# Reading the interface between a minibinder and glutaredoxin

The starting design is an 88-residue minibinder that lays its first helix across glutaredoxin, mostly against the target's loops.

Target sequence: MTTVTLYTTSTCPYCRNAKSLLANKGVEVQEFNIEFDSARRKEMMALSGRRSVPQIFIGDHHVGGFDDLALLDRQGGLMALLA

Starting design: NNLSASESRKLFADHITQTIIEILWDFDDELQRKYGINDSKKVVELLTAEGAWKAFRRKKPGIKISRSSFYRYFYAFKEKVLNMFSNQ

The two are predicted to dock like this:
Amino acid sequence: MTTVTLYTTSTCPYCRNAKSLLANKGVEVQEFNIEFDSARRKEMMALSGRRSVPQIFIGDHHVGGFDDLALLDRQGGLMALLA
Amino acid sequence: NNLSASESRKLFADHITQTIIEILWDFDDELQRKYGINDSKKVVELLTAEGAWKAFRRKKPGIKISRSSFYRYFYAFKEKVLNMFSNQ
């Protein structure tokens, strides 16, 4: 079973979009709200090389942000990686 | 655009608040780098409305918001965050 990890804040519109996309596909996520969690924010930055939210991981694979997730899904790669 | 007036106000408010969060993150990194401060509550306490406003104008120069409206968002944000630290 592959874990999908999502780093978010409560007020980020793209974070809501990412959650909606994954929920529509029936995907359960491990969500880390990093709004006031400095340790998790630094973890996200170390793993992704990015400072922005959202950041999505499928297992150890860094998908990227919402635009990257949406592109992966349009290309049929999201469900393939979750198989 | 198909957004209702209510939805548009919510999206704008979220965008302002998200930008304030990003400013806080930049300030956190600056205080750690310059002064070795690693206390998240202290970082929030030290961020001033004026400092946040100046950073906001640099980060989002195209967003139309008055200084007084921004201060309203900022103080709402700061109060919420400090309350969360007190409840942990």
């Amino acid at each position: 079973m592959t874990t999908v990890t999502l780093y978010t804040t409560s007020t980020c519109p793209y974070c809501r979009n990412a959650k909606s996309l994954l929920a529509n596909k029936g995907v359960e996520v491990q969500e880390f709200n990093i709004e006031f969690d400095s340790a998790r924010r630094k973890e996200m930055m170390a793993l992704s090389g990015r400072r922005s939210v959202p950041q999505i991981f499928i297992g150890d694979h860094h998908v990227g942000g919402f635009d990257d997730l949406a592109l992966l899904d349009r290309q049929g790669g999201l469900m393939a990686l979750l198989a | 655009n198909n957004l209702s007036a209510s939805e548009s106000r919510k999206l704008f408010a979220d965008h302002i608040t998200q930008t304030i969060i990003e400013i806080l993150w930049d300030f956190d990194d600056e205080l750690q780098r310059k002064y070795g401060i690693n206390d998240s509550k202290k970082v929030v306490e030290l961020l001033t409305a004026e400092g946040a406003w100046k950073a906001f104008r640099r980060k989002k120069p195209g967003i139309k918001i008055s200084r007084s409206s921004f201060y309203r968002y900022f103080y709402a944000f700061k109060e919420k965050v400090l309350n969360m630290f007190s409840n942990q």

Toward one end of helix 1, binder Leu11, Asp14, Thr17 and Gln18 meet the target's Thr9 to Pro13 stretch. In the middle, binder Ile21 and Trp25 lie by target Glu35. Further along, binder Asp26, Asp28, Asp29 and Gln32 face a basic patch of target Arg41, Lys42 and Arg51. From helix 4, binder Phe77, Val81 and Met84 rest against target Phe36.

All structures and binding effects here are computed, and none is measured. Each mutant is built on the running best, initially the starting design, and compared with it.

## Helix 1 along the target's loops

Problem: What does p.Asp14Leu + p.Ile21Asn do in helix 1?

Solution: Predicted binding is greatly reduced. Binder Asp14 normally touches target Thr11, and Ile21 lies against target Glu35, but the mutant cannot be placed reliably. Losing a charge at one site or making the other polar could be responsible, and the pair does not separate these effects.

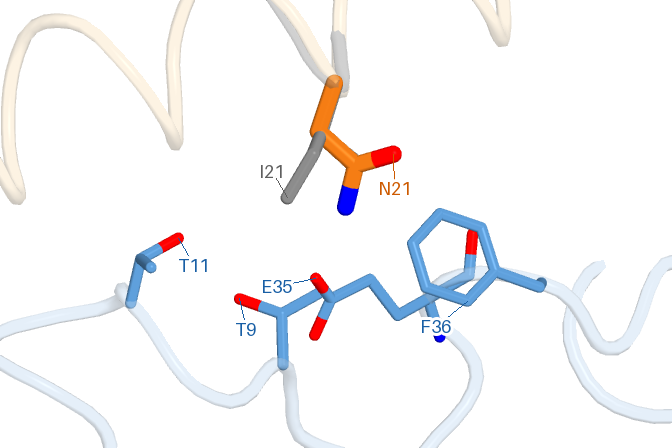
Binder p.Ile21Asn is laid onto the earlier design's pose, with the old side chain gray, the new one orange, and target Thr9, Thr11, Glu35 and Phe36 blue. The close-ups each come from a single predicted structure, whose polar contacts are dashed; a bond that most other predictions lack is treated as absent in the text.

Problem: How does p.Thr17Phe + p.Gln18Glu fare?

Solution: The pair is computed to be highly unfavorable. Binder Thr17 touches target Thr11, while Gln18 hydrogen-bonds to target Thr9, Thr11 and the Cys12 backbone. No dependable pose emerges for the mutant. Glutamate lacks glutamine's hydrogen-bond donor, and phenylalanine may crowd the loop, so either could contribute.

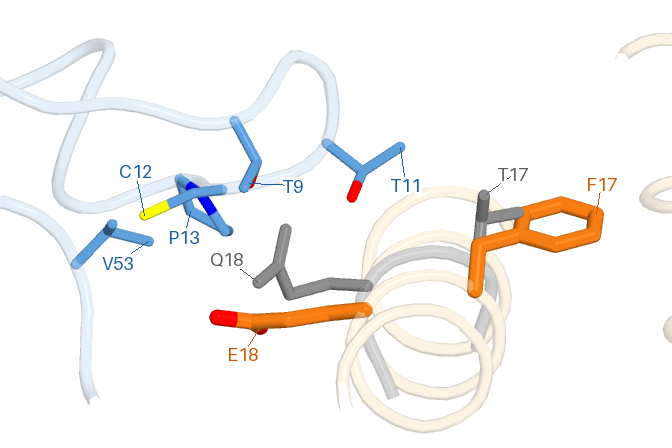
Binder p.Thr17Phe + p.Gln18Glu appears with target Thr9, Thr11, Cys12, Pro13 and Val53.

Problem: What follows from p.Ile21Phe?

Solution: It is predicted to be strongly deleterious. Binder Ile21 fits against target Glu35, whereas the phenylalanine version finds no convincing placement. Both residues are hydrophobic, which suggests that size and shape matter here.

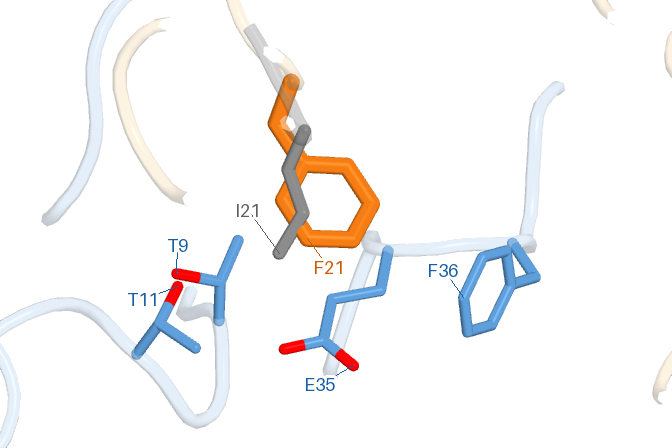
Binder p.Ile21Phe is shown beside target Thr9, Thr11, Glu35 and Phe36.

Problem: What happens when p.Asp14Glu lengthens an acidic side chain?

Solution: Predicted binding is essentially unchanged. Binder Glu14 keeps the contact with target Thr11 and adds a salt bridge to target Arg16. The longer chain's flexibility may offset the gain from that pairing. The starting design remains the running best.

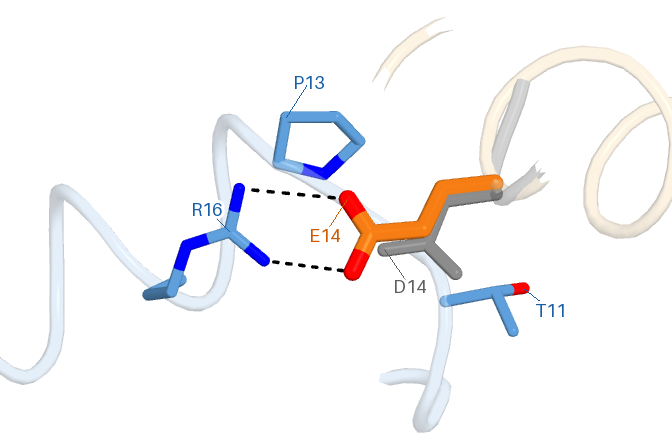
Binder p.Asp14Glu is drawn with target Thr11, Pro13 and Arg16.

## Target Phe36 and the neighboring helix 1 contacts

Problem: How does p.Met84Phe in helix 4 compare?

Solution: Predicted binding is improved, and the mutant becomes the running best. Both side chains touch target Phe36, but a rigid aromatic ring plausibly fits that ring better than flexible methionine does. The gain comes although binder Trp25 loses its hydrogen bond to the target's Glu35 backbone.

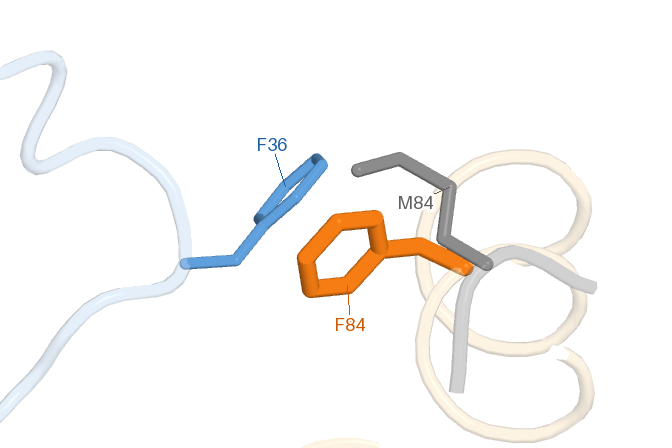
Binder p.Met84Phe appears beside target Phe36.

Problem: What is the effect of p.Thr17Ala in helix 1?

Solution: It is predicted to be neutral and is not carried forward. Alanine still touches target Thr11, suggesting that the hydroxyl and branching of binder Thr17 add little.

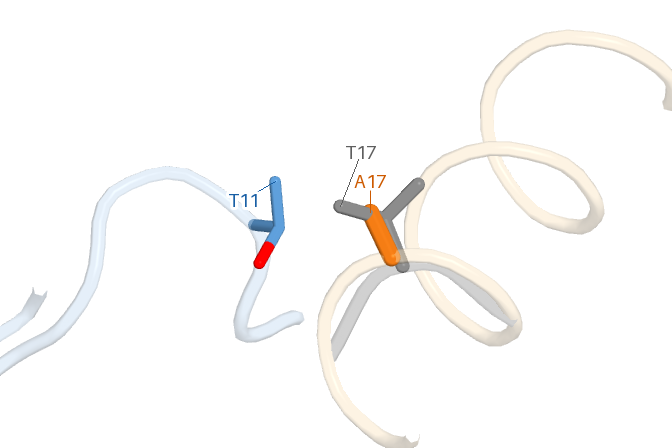
Binder p.Thr17Ala is shown with target Thr11.

Problem: What does the charge reversal p.Asp29Arg do?

Solution: Predicted binding is sharply reduced. Binder Asp29 forms salt bridges with target Arg41 and Arg51, and the mutant has no trustworthy pose. The likely cause is that a positive side chain turns attraction to these arginines into repulsion.

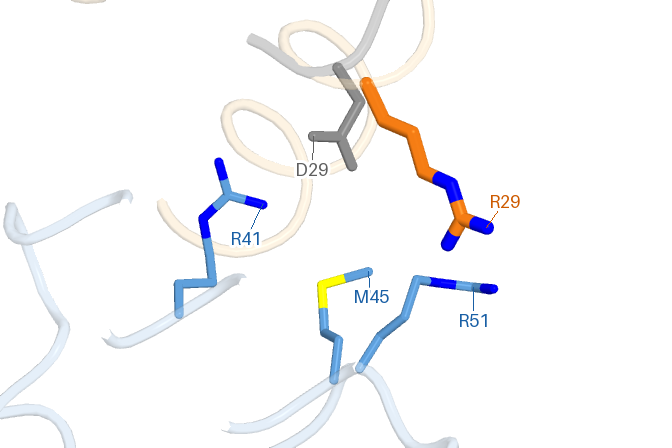
Binder p.Asp29Arg is drawn with target Arg41, Met45 and Arg51.

Problem: How does p.Ser40Met in helix 2 fare?

Solution: The mutation is computed to be favorable and joins Phe84 in the running best. Binder Ser40 only grazes target Ser38, whereas the longer, nonpolar methionine reaches target Phe36. Binder Phe85 now meets that ring too, so fuller burial of it may explain the gain. Elsewhere, binder Trp25 regains its bond to the target's Glu35 backbone and uses its own backbone to bond with target Arg41, while binder Gln18 loses its packing against target Thr11.

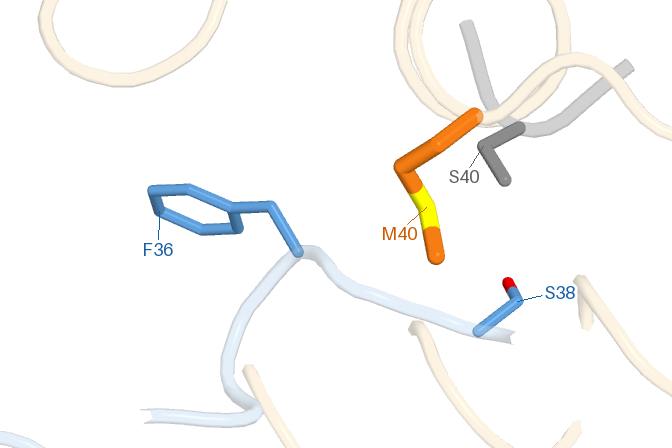
Binder p.Ser40Met appears with target Phe36 and Ser38.

## Helix 1 from the Thr11 loop to the basic patch

Problem: What follows from p.Asp14Thr?

Solution: It is predicted to be strongly deleterious. In the running best, binder Asp14 touches target Thr11 and now also pairs with target Arg16. Threonine loses that salt bridge and scarcely reaches Thr11. Binder Thr17 also leaves Thr11, and binder Gln18 loses its hydrogen bond to target Thr9. Since glutamate is tolerated earlier, an acid here may help seat this end of the helix.

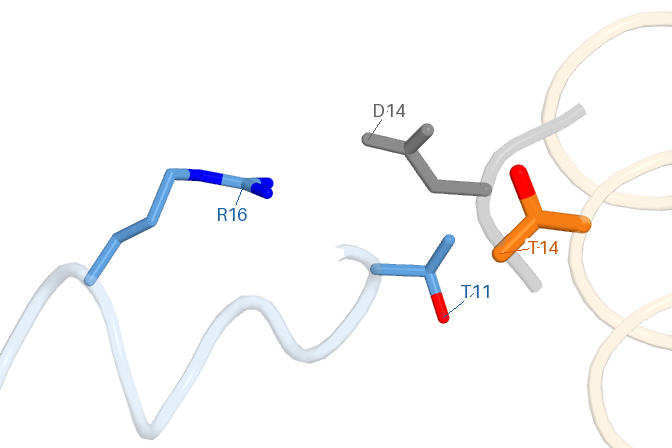
Binder p.Asp14Thr is shown beside target Thr11 and Arg16.

Problem: What does p.Asp28Pro do?

Solution: Predicted binding is greatly reduced. Binder Asp28 has a hydrogen bond to target Ser38 and a salt bridge to target Arg41, while proline makes no lasting contact. The links from binder Trp25 to the target's Glu35 backbone, Asp29 to target Arg41 and Gln32 to target Lys42 also disappear. New packing of binder Gln18 against target Thr11 and binder Lys80 against target Phe36 does not compensate. Proline lacks a backbone NH and probably distorts the helix.

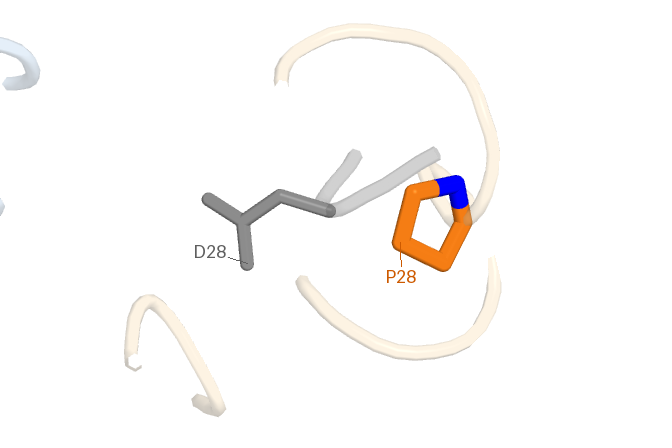
Binder p.Asp28Pro is shown with the old binder laid onto the new pose and no target residue near enough to draw.

Problem: How does p.Asp28Leu compare with the running best?

Solution: It is computed to be highly unfavorable. Leucine cannot reproduce aspartate's polar bonds to target Ser38 and Arg41, and the mutant's placement is uncertain. Because leucine suits helices well, the result suggests that this position needs polar chemistry as well as an intact backbone.

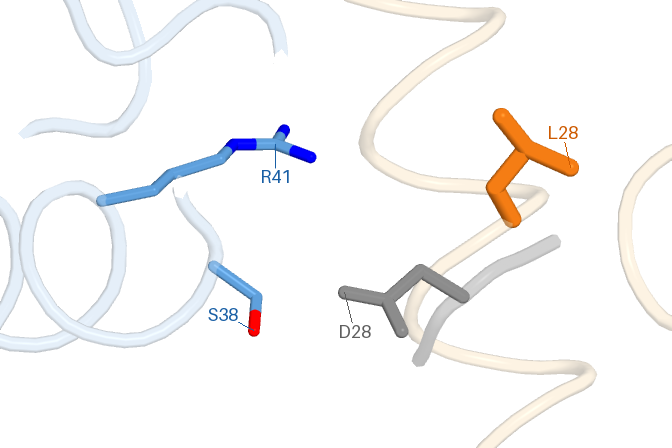
Binder p.Asp28Leu appears with target Ser38 and Arg41.

Problem: What happens when p.Trp25Tyr exchanges one aromatic residue for another?

Solution: Predicted binding is severely reduced. Binder Trp25 lies against target Thr9, Ile34, Glu35 and Arg41, with hydrogen bonds to the Glu35 backbone and, through its own backbone, to Arg41. The mutant yields no reliable pose. Tyrosine's smaller ring and differently placed donor probably cannot supply the same packing and bonding together.

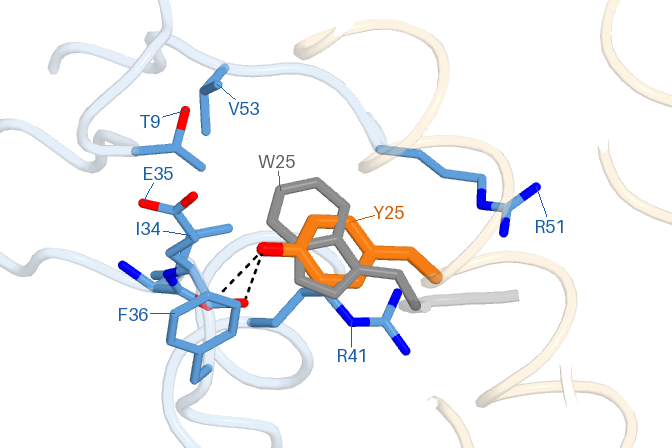
Binder p.Trp25Tyr is drawn among target Thr9, Ile34, Glu35, Phe36, Arg41, Arg51 and Val53.

Problem: What is the effect of p.Gln32His?

Solution: Predicted binding is about unchanged, so the running best keeps Gln32. Glutamine hydrogen-bonds to target Lys42, whereas histidine holds no consistent contact. That bond therefore seems to contribute little.

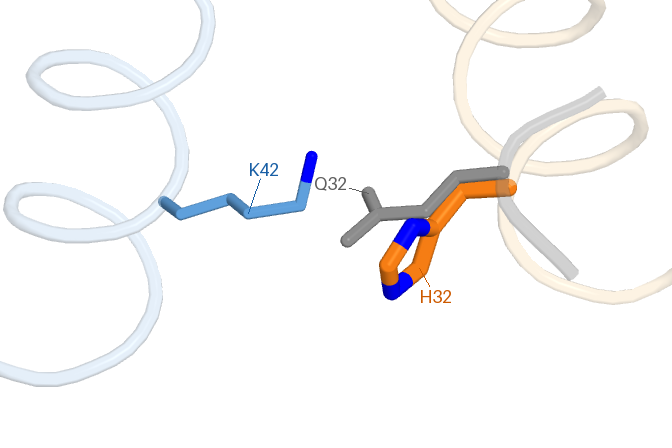
Binder p.Gln32His is shown with target Lys42.

Problem: How does p.Gln18Phe fare?

Solution: The mutation is predicted to be strongly deleterious. Binder Gln18 hydrogen-bonds to target Thr9 and Thr11 and nestles against Thr9 and Cys12. Phenylalanine touches target Val53 instead, and the backbone of binder Trp25 loses its bond to target Arg41. Nonpolar contact appears to be a poor substitute for an amide matched to this polar loop.

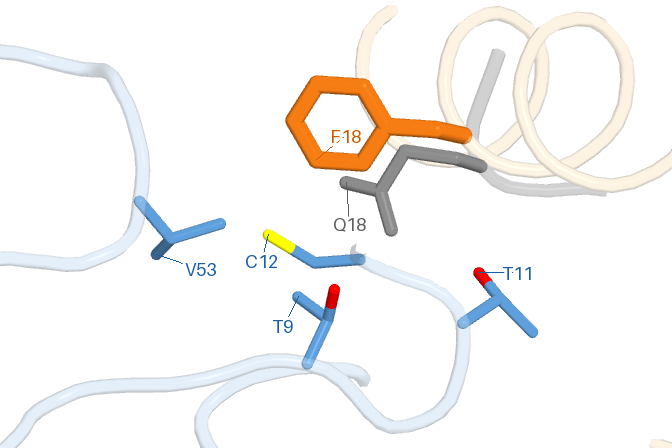
Binder p.Gln18Phe appears with target Thr9, Thr11, Cys12 and Val53.

Problem: What does adding a charge with p.Gln32Glu do?

Solution: It is predicted to be neutral and is not kept. The hydrogen bond to target Lys42 becomes a salt bridge. Glutamine, histidine and glutamate all perform similarly, perhaps because water competes for this lysine at the interface's edge.

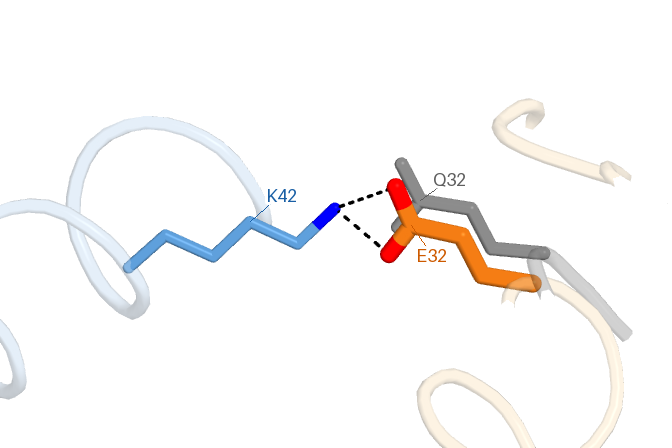
Binder p.Gln32Glu is drawn beside target Lys42.

## Helix 1 and the flanking helices

Problem: What follows from p.Trp25Tyr + p.Met40Leu, in helices 1 and 2?

Solution: The combination is computed to be highly unfavorable. It replaces both the tryptophan lying between target Thr9 and Arg41 and the methionine on target Phe36, leaving no credible pose. The tyrosine mutation alone causes a large predicted loss, so leucine's own effect cannot be judged.

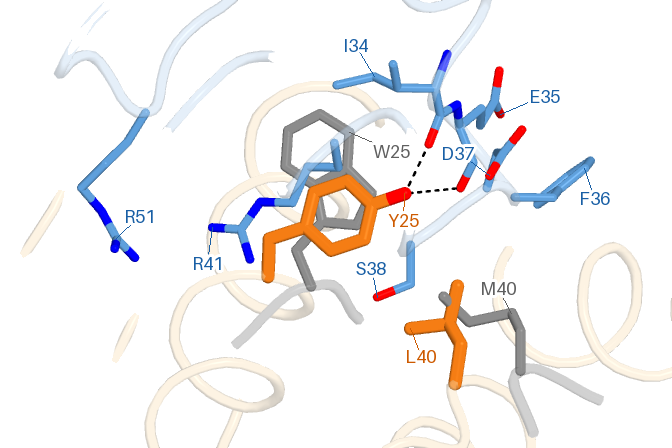
Binder p.Trp25Tyr + p.Met40Leu is shown with target Ile34 through Ser38, Arg41 and Arg51.

Problem: What does p.Asp14Glu + p.Asp28Pro do?

Solution: Predicted binding is greatly reduced. Binder Asp14 engages target Thr11 and Arg16, and Asp28 engages target Ser38 and Arg41, but the mutant's contacts cannot be assigned with confidence. Proline is the likelier cause, given how each mutation behaves alone.

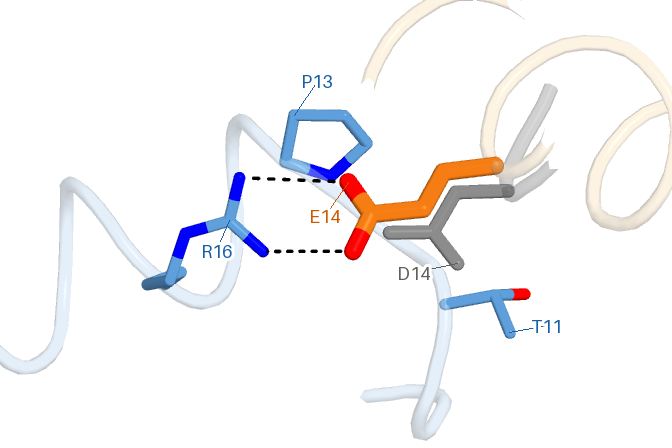
Binder p.Asp14Glu appears with target Thr11, Pro13 and Arg16.

Problem: How does p.Asp28Gln + p.Val81Ala, in helices 1 and 4, fare?

Solution: The pair is predicted to be beneficial, and both mutations enter the running best. Binder Gln28 keeps the hydrogen bond to target Ser38 and replaces the Arg41 salt bridge with a hydrogen bond. Ala81, like valine, touches target Phe36. Binder Leu11 gains packing against target Pro13, binder Ile21 reaches target Thr9, and binder Lys80 forms a salt bridge with target Glu35, although binder Trp25 loses its backbone bond to Arg41. The binder may settle slightly differently, but neither mutation can be credited alone.

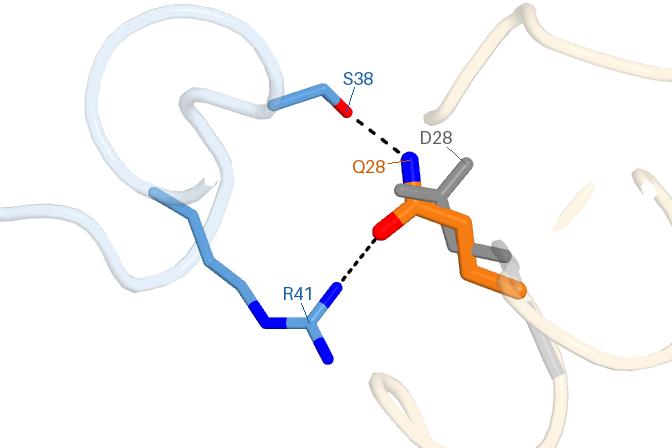
Binder p.Asp28Gln is drawn with target Ser38 and Arg41.

## The whole interface

The best design overall carries p.Asp28Gln + p.Ser40Met + p.Val81Ala + p.Met84Phe. Its predicted binding is greatly improved over the start, and its interface is modelled with confidence.

Final design: NNLSASESRKLFADHITQTIIEILWDFQDELQRKYGINDMKKVVELLTAEGAWKAFRRKKPGIKISRSSFYRYFYAFKEKALNFFSNQ

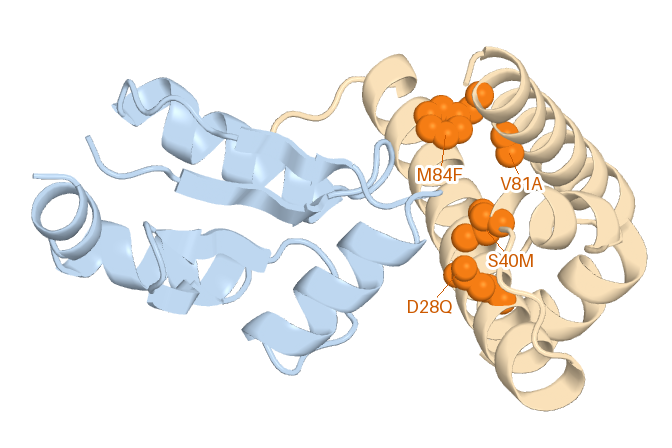
The final complex shows the target in pale blue and the binder in pale orange, with side chains that differ from the start as orange spheres.

The predictions favor a first helix closely matched to the target's surface. That means a glutamine at binder position 18 to bond with the target's Thr9 to Cys12 loop, isoleucine over phenylalanine at 21, and tryptophan at 25 for both packing and hydrogen bonding. They favor acids at binder position 14, near target Arg16, and at 29, facing target Arg41 and Arg51. Binder position 28 appears to need a hydrogen-bonding partner for target Ser38 and Arg41, though not necessarily a charged one.

The individually favorable mutations both meet target Phe36, with methionine at binder position 40 and phenylalanine at 84 joining a hydrophobic cluster around its ring. Binder position 32 is tolerant, and 17 accepts alanine. The predictions argue against proline or leucine at 28, a positive charge at 29, threonine at 14, tyrosine at 25, and phenylalanine at 18 or 21. An added salt bridge does not by itself assure better predicted binding.